Interviewer: The target is the cell division protein FtsJ from Cohnella, perhaps just one domain of it, and the binder is an antibody Fv. Here are the sequences, with residues numbered sequentially along each chain as shown.
Target sequence: MKNLFLDDKRVAPDGYVLVKSVRQCIEYLERNAVARLSLDYNLGKNKPKGYRVALYMVRRKKFPPHITIHSNSPRGRMKMYRLLARHKPKGVSLEIRPLPTPLK
Starting design, heavy chain then light chain: VH: QVQLQESGPGLVKPSETLSLTCTVSGGSLSGAELSWIRQPPGKGLEWIGYIYSDGVSNYNPSLRSRVTISVDTSKNQFSLKLSSVTAADTAVYYCARYQESYRHDGSIDYIWGQGTMVTVSS VL: DIQMTQSPSSLSASVGDRVTITCQASQDSDIIVNWYQQKPGKAPKLLIYDDDNVATGVPSRFSGSGSGTDFTFTISSLQPEDIATYYCQQLLSGSDTFGLGTKVDIK
How does the starting design sit?

Designer: It covers a strongly basic face of the target, built largely from helices. Heavy-chain Glu33 and Asp54 form salt bridges with target Arg59 and Arg60, while heavy-chain Tyr50 and Tyr52 lie against the same two arginines. Light-chain Asp30, Asp50, Asp51 and Asp96 pair with target Arg82, Arg52, Lys79 and Arg59. Nothing here is measured: both the structures and the effect of each sequence change are inferred from a structure prediction model's confidence in the interface.

Interviewer: Start with CDR-H2. What does heavy-chain S57Y do?

Designer: The candidate draws level in the prediction, so the starting design stays the incumbent. Ser57 gives target Lys61 a backbone hydrogen bond, and Tyr57 keeps it. Since the backbone makes that contact, the larger side chain probably matters little.

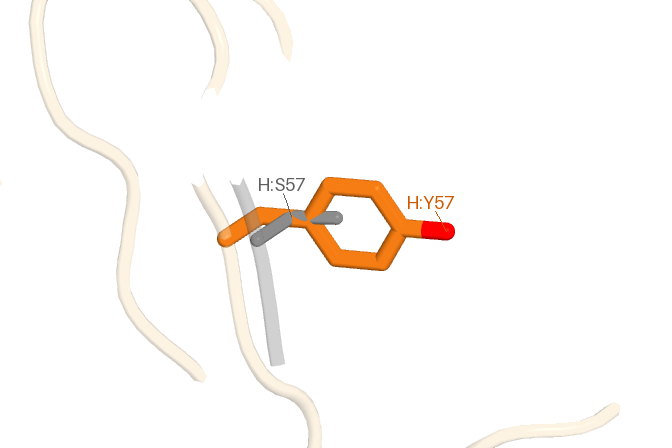
Heavy-chain S57Y, old side chain gray and new one orange, with no target residue (blue) close enough to be drawn. The close-ups each come from a single predicted structure, whose polar contacts are dashed; the text goes by what most predictions agree on, which may be fewer bonds.

Interviewer: And light-chain I32Y, in CDR-L1?

Designer: The calculation separates it from the incumbent by next to nothing, and the incumbent stays. Ile32 rests on target Tyr51 and Arg52; Tyr32 keeps Tyr51 but exchanges Arg52 for Lys79. Light-chain Asn53 also loses its hydrogen bond to the backbone of Lys47. The position seems to accept either an aliphatic or an aromatic side chain.

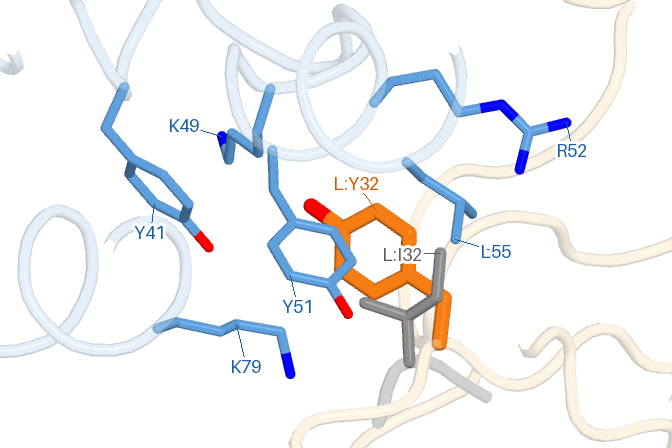
Light-chain I32Y, with target Tyr51, Arg52 and Lys79 among the residues drawn.

Interviewer: Next is a triple: heavy-chain Y52R/Y98G with light-chain D96S.

Designer: This one comes out behind in the prediction and is dropped. Arg52 still touches target Arg60 and hydrogen-bonds to the backbone of Arg59, but it brings like charge close to Arg60. Gly98 gives up Tyr98's contacts with Arg52, and Ser96 loses the salt bridge to Arg59. Adding positive charge and removing negative charge probably both hurt on a basic face, though the trio can't be separated.

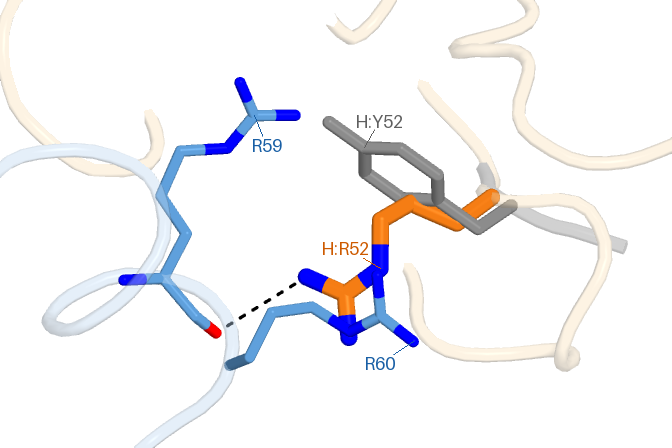
Heavy-chain Y52R beside target Arg59 and Arg60, with the old binder laid onto the new pose.

Interviewer: What about heavy-chain V56W with light-chain N53Y/L91W?

Designer: No real difference in the calculation, so the incumbent holds. Trp56 keeps Val56's contacts with target Arg60 and Lys61, and Trp91 settles on Leu55 and Arg59. Against that, Tyr53 gives up Asn53's contacts with Asn46 and the Lys47 backbone, coming only loosely near Lys49. Gains and losses may simply offset each other.

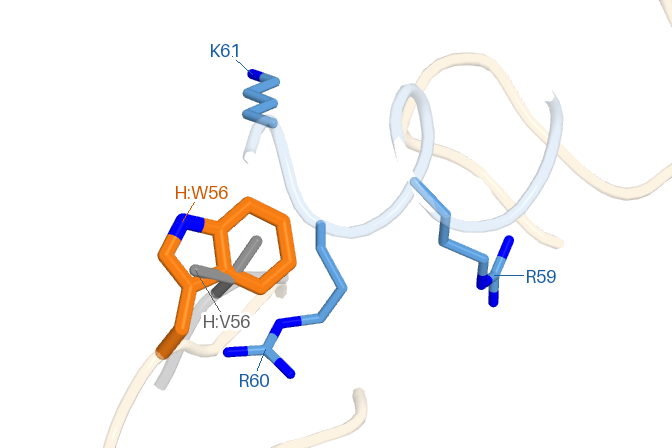
Heavy-chain V56W, with target Arg59, Arg60 and Lys61 drawn.

Interviewer: Then heavy-chain Y50F/Y52L with light-chain L91W?

Designer: It scores below the incumbent in the prediction and isn't kept. Phe50 still lies on target Arg59, and Trp91 reaches Arg52. Leu52, however, loses Tyr52's contact with Arg60. The missing aromatic ring at heavy-chain 52 may contribute, but three mutations arrive together.

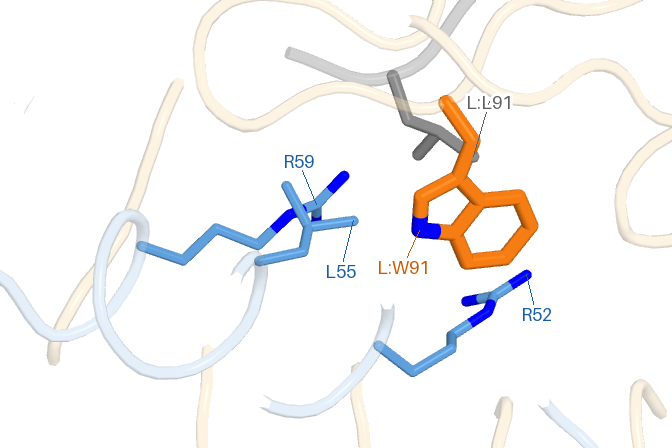
Light-chain L91W, with target Arg52, Leu55 and Arg59 drawn.

Interviewer: Now a single mutation in CDR-H3, heavy-chain Y98L.

Designer: The modelled interaction gets much stronger, and Leu98 is carried forward in a new incumbent. That is surprising locally, because Tyr98 hydrogen-bonds to and stacks against target Arg52, while Leu98 has no steady contact. Elsewhere in the loop, Glu100 moves from Val22 to Tyr56, and Tyr102 gains Val22 and Pro48. A smaller, nonpolar residue may suit the loop better, but the contacts don't fully explain so large a gain.

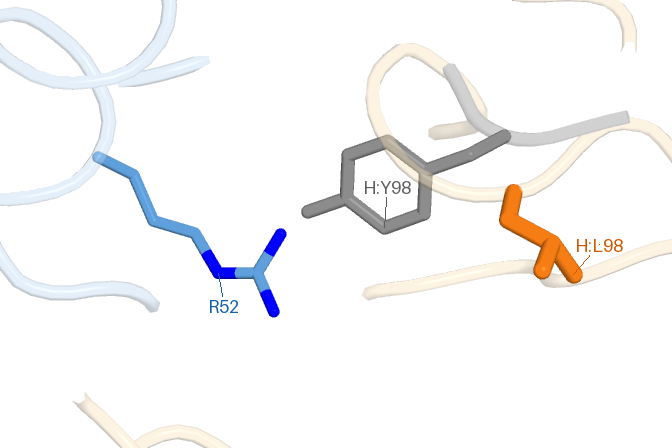
Heavy-chain Y98L, with target Arg52 drawn.

Interviewer: With Leu98 in place, how does light-chain L91E do?

Designer: It is strongly disfavored by the calculation, so Leu91 stays. On paper the charge looks ideal: Leu91 only grazes the target, whereas Glu91 forms salt bridges with target Arg52 and Arg59. Heavy-chain contacts to Lys61, Tyr56 and Val22 disappear, but nothing in the contact pattern clearly accounts for the size of the drop.

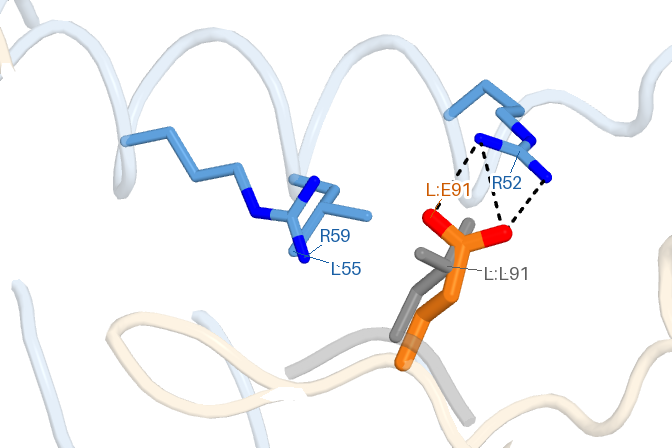
Light-chain L91E, with target Arg52, Leu55 and Arg59 drawn.

Interviewer: Heavy-chain Y52D also puts an acid among arginines. What happens?

Designer: Again the candidate falls far behind in the prediction, and Tyr52 remains. Tyr52 lies on target Arg60; with Asp52 the model doesn't settle on a trustworthy arrangement, so there are no new contacts to interpret. The loss of a broad aromatic side chain is a plausible reason.

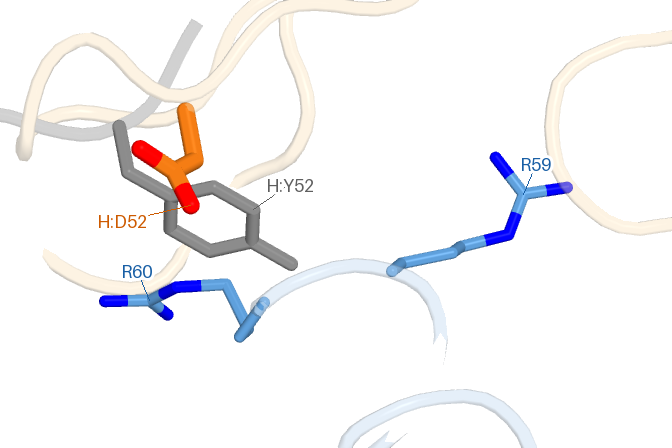
Heavy-chain Y52D, with target Arg59 and Arg60 drawn.

Interviewer: And heavy-chain Y102E, back in CDR-H3?

Designer: The modelled interaction gets weaker, and the mutation is left out. Tyr102 touches target Val22, Arg23 and Pro48; Glu102 holds none of them steadily. Neighboring Glu100 shifts from Tyr56 to Arg23. A charged side chain is probably a poor replacement for an aromatic one beside valine and proline.

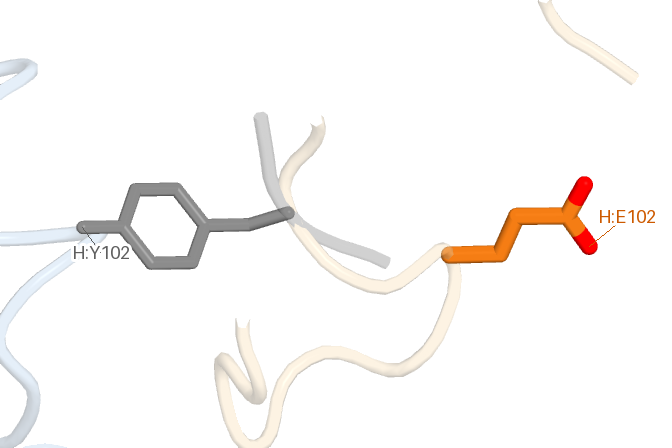
Heavy-chain Y102E, with the old binder laid onto the new pose and no target residue close enough to be drawn.

Interviewer: Try heavy-chain Y52F/I108V with light-chain G94Y.

Designer: The combination ranks below the incumbent by calculation, so none of it carries over. Phe52 touches both target Arg59 and Arg60, Val108 keeps Ile108's contacts with Pro48 and Arg52, and Tyr94 adds Val58, Arg59 and His87. Meanwhile, heavy-chain Glu100 and Tyr102 lose their contacts with Tyr56, Val22 and Pro48. The balance of contacts doesn't explain the result, or show which mutation is responsible.

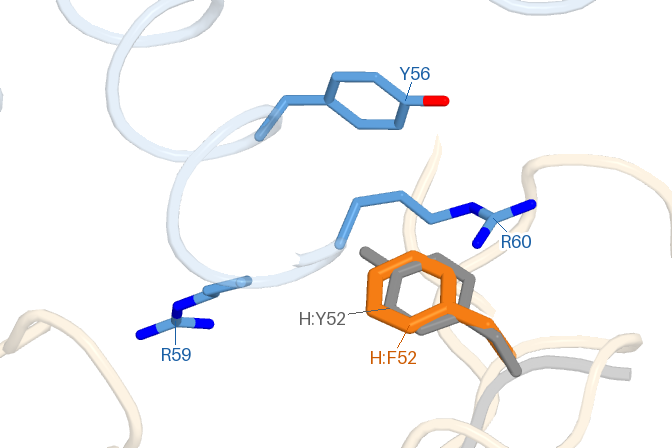
Heavy-chain Y52F, with target Tyr56, Arg59 and Arg60 drawn.

Interviewer: Heavy-chain Q99G/D105G with light-chain N53S?

Designer: Another candidate that comes out behind in the prediction; the incumbent stands. Gly99 loses Gln99's hydrogen bond to target Arg52. Gly105 keeps its backbone bond to Lys47, and Ser53 keeps Asn53's contacts while adding a hydrogen bond to Lys49. The lost polar contact at 99 may matter, but the trio leaves that open.

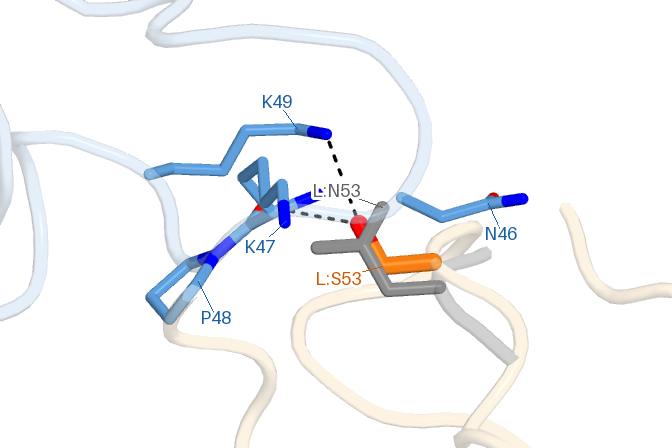
Light-chain N53S, with target Asn46, Lys47, Pro48 and Lys49 drawn.

Interviewer: What if heavy-chain Gly106 becomes arginine, G106R?

Designer: The calculation disfavors it, and Gly106 stays. The glycine sits loosely near target Arg23 and Pro48; Arg106 finds no steady partner. Tyr102 also loses Val22 and Pro48. A bulky positive side chain is likely unwelcome beside so much positive charge.

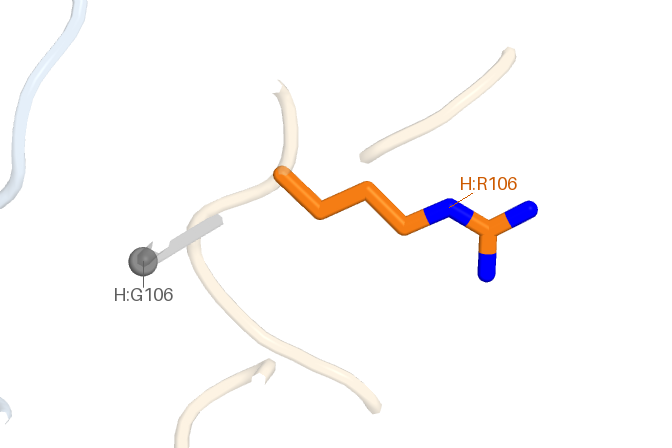
Heavy-chain G106R, with the old binder laid onto the new pose and no target residue close enough to be drawn.

Interviewer: Heavy-chain 52 once more, this time Y52W?

Designer: It matches the incumbent in the prediction, so Tyr52 is retained. Trp52 keeps target Arg60 and adds Tyr56, while Glu100 and Tyr102 lose several contacts. Another large aromatic side chain appears to do the same job here.

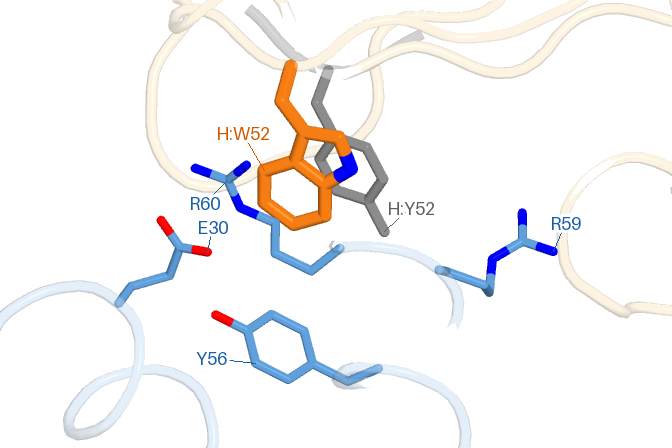
Heavy-chain Y52W, with target Glu30, Tyr56, Arg59 and Arg60 drawn.

Interviewer: Heavy-chain Y50F/Q99K with light-chain D52E?

Designer: Far below the incumbent, according to the model, so all three are dropped. Phe50 still lies on target Arg59, and Glu52 stays as loosely placed near Lys49 as Asp52 was. Lys99 loses Gln99's hydrogen bond to Arg52. Repulsion between lysine and nearby arginine may play a part, though the mutations aren't tested apart.

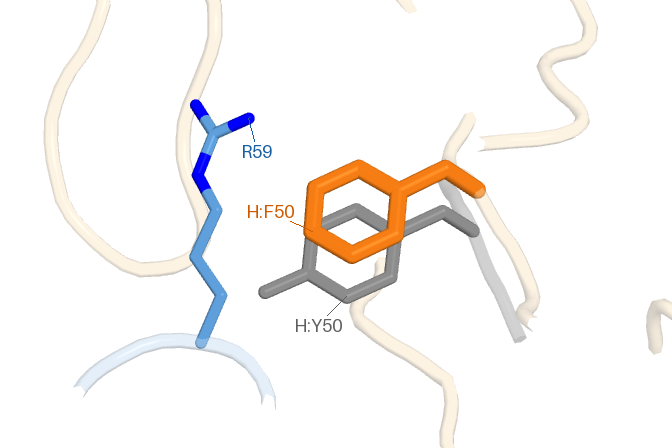
Heavy-chain Y50F, with target Arg59 drawn.

Interviewer: Does heavy-chain V56W fare any differently alone, on this incumbent?

Designer: Here it scores far below in the prediction, and Val56 stays. Trp56 keeps target Arg60 and Lys61 and even adds Arg59, but Glu100 and Tyr102 lose contacts with Tyr56, Val22 and Pro48. Y52W loses those too and still holds level, so the contacts don't explain this drop.

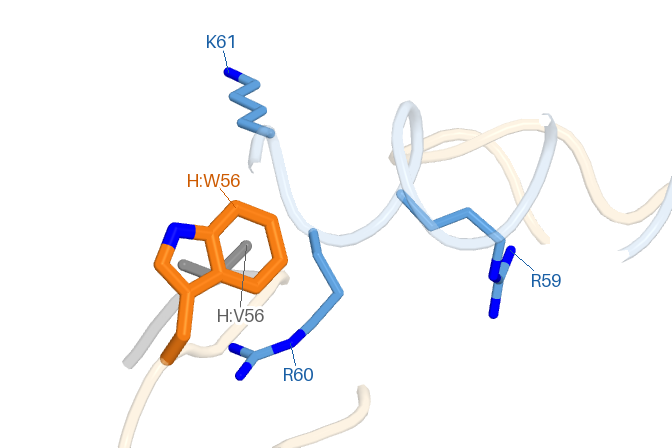
Heavy-chain V56W on the Leu98 background, with target Arg59, Arg60 and Lys61 drawn.

Interviewer: Next, heavy-chain G31L/E100Y with light-chain I31F.

Designer: The candidate comes out ahead in the prediction, and all three mutations join the incumbent. Leu31 now covers target Glu27 and Glu30, which Gly31 only grazed. Tyr100 replaces Glu100's contact with Tyr56 by a patch of Val22, Arg23, Ile26 and Arg52. Phe31 keeps the backbone hydrogen bond to Lys79. Added nonpolar and aromatic surface probably helps, but the credit is shared.

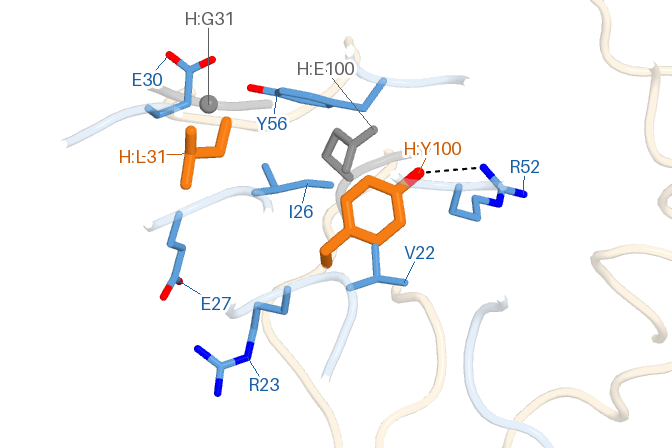
Heavy-chain G31L/E100Y, with target Val22, Ile26, Glu27 and Glu30 among the residues drawn and the old binder laid onto the new pose.

Interviewer: On top of that, heavy-chain D54S/Q99T with light-chain S93A?

Designer: This set is favored by the calculation, and all three are carried forward. Ser54 exchanges Asp54's salt bridge with target Arg60 for a hydrogen bond. Position 99 has no steady contact before or after. Ala93 loses Val58 and the hydrogen bond to His87, but still touches His87 and gains a backbone bond to Arg59. Tyr52 also reaches Arg59. These modest rearrangements don't show which mutation matters.

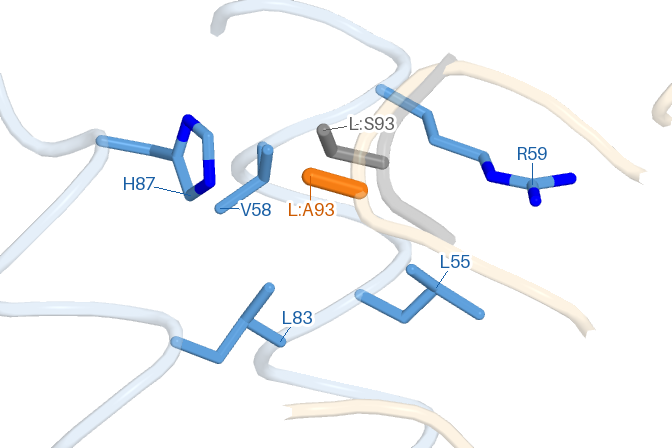
Light-chain S93A, with target Val58, Arg59 and His87 among the residues drawn.

Interviewer: And light-chain S29E/D50L/D51V?

Designer: The modelled interaction gets much weaker, so the incumbent is unchanged. Asp50's salt bridge with target Arg52 and Asp51's with Lys79 both vanish; Leu50 and Val51 find no steady contact, nor does Glu29. The whole pose shifts. Uncharged side chains can't pair with those basic residues, which likely explains much of the fall.

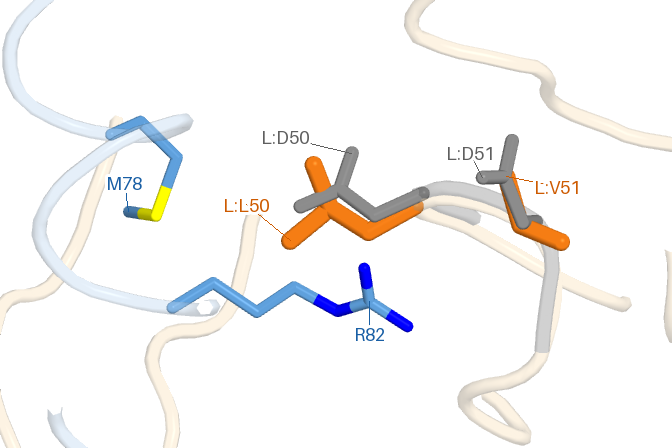
Light-chain D50L/D51V, with target Met78 and Arg82 drawn and the old binder laid onto the new pose.

Interviewer: Which design stands at the end?

Designer: The one carrying heavy-chain G31L/D54S/Y98L/Q99T/E100Y and light-chain I31F/S93A. It ranks far above the starting design in the prediction, with a confidently modelled interface, though whether it really binds is unknown.
Final design, heavy chain then light chain: VH: QVQLQESGPGLVKPSETLSLTCTVSGGSLSLAELSWIRQPPGKGLEWIGYIYSSGVSNYNPSLRSRVTISVDTSKNQFSLKLSSVTAADTAVYYCARLTYSYRHDGSIDYIWGQGTMVTVSS VL: DIQMTQSPSSLSASVGDRVTITCQASQDSDFIVNWYQQKPGKAPKLLIYDDDNVATGVPSRFSGSGSGTDFTFTISSLQPEDIATYYCQQLLAGSDTFGLGTKVDIK

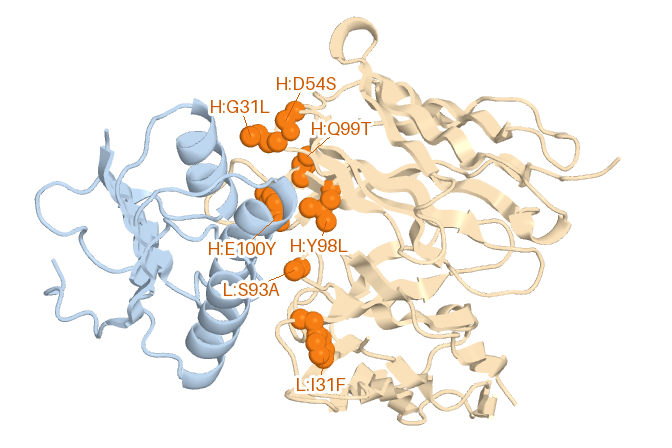
The whole final complex, target pale blue and binder pale orange, with side chains that differ from the start as orange spheres.

Interviewer: So what does this target want from a binder?

Designer: The predictions favor acids placed to meet its basic residues. Light-chain Asp50 and Asp51 face target Arg52 and Lys79, and losing them together is costly. Heavy-chain Glu33 and light-chain Asp96 both pair with Arg59, but Glu33 is never varied and Asp96 only within a losing trio.

Between the charges, aromatic surface does the work. Heavy-chain 52 wants a large ring over Arg60: Tyr and Trp rank alike, Asp falls far behind, and Arg, Leu and Phe appear only in losing combinations. Heavy-chain Tyr102 outranks Glu. Tyr100 and Leu31, covering Val22, Ile26 and the helix around Glu27, arrive in a winning trio, so their separate value is unproven. Leu98 is the clearest single gain, despite touching nothing steadily.

Avoid adding positive charge: Arg106 ranks lower alone, and Arg52 and Lys99 do so in company. But don't scatter acids either, since heavy-chain Asp52 and light-chain Glu91 both fall far behind. Keep Val56 on the improved background, where Trp alone ranks far lower, even though it was harmless in an earlier trio. And don't judge by contacts alone: Glu91 gains two salt bridges and still loses in the prediction.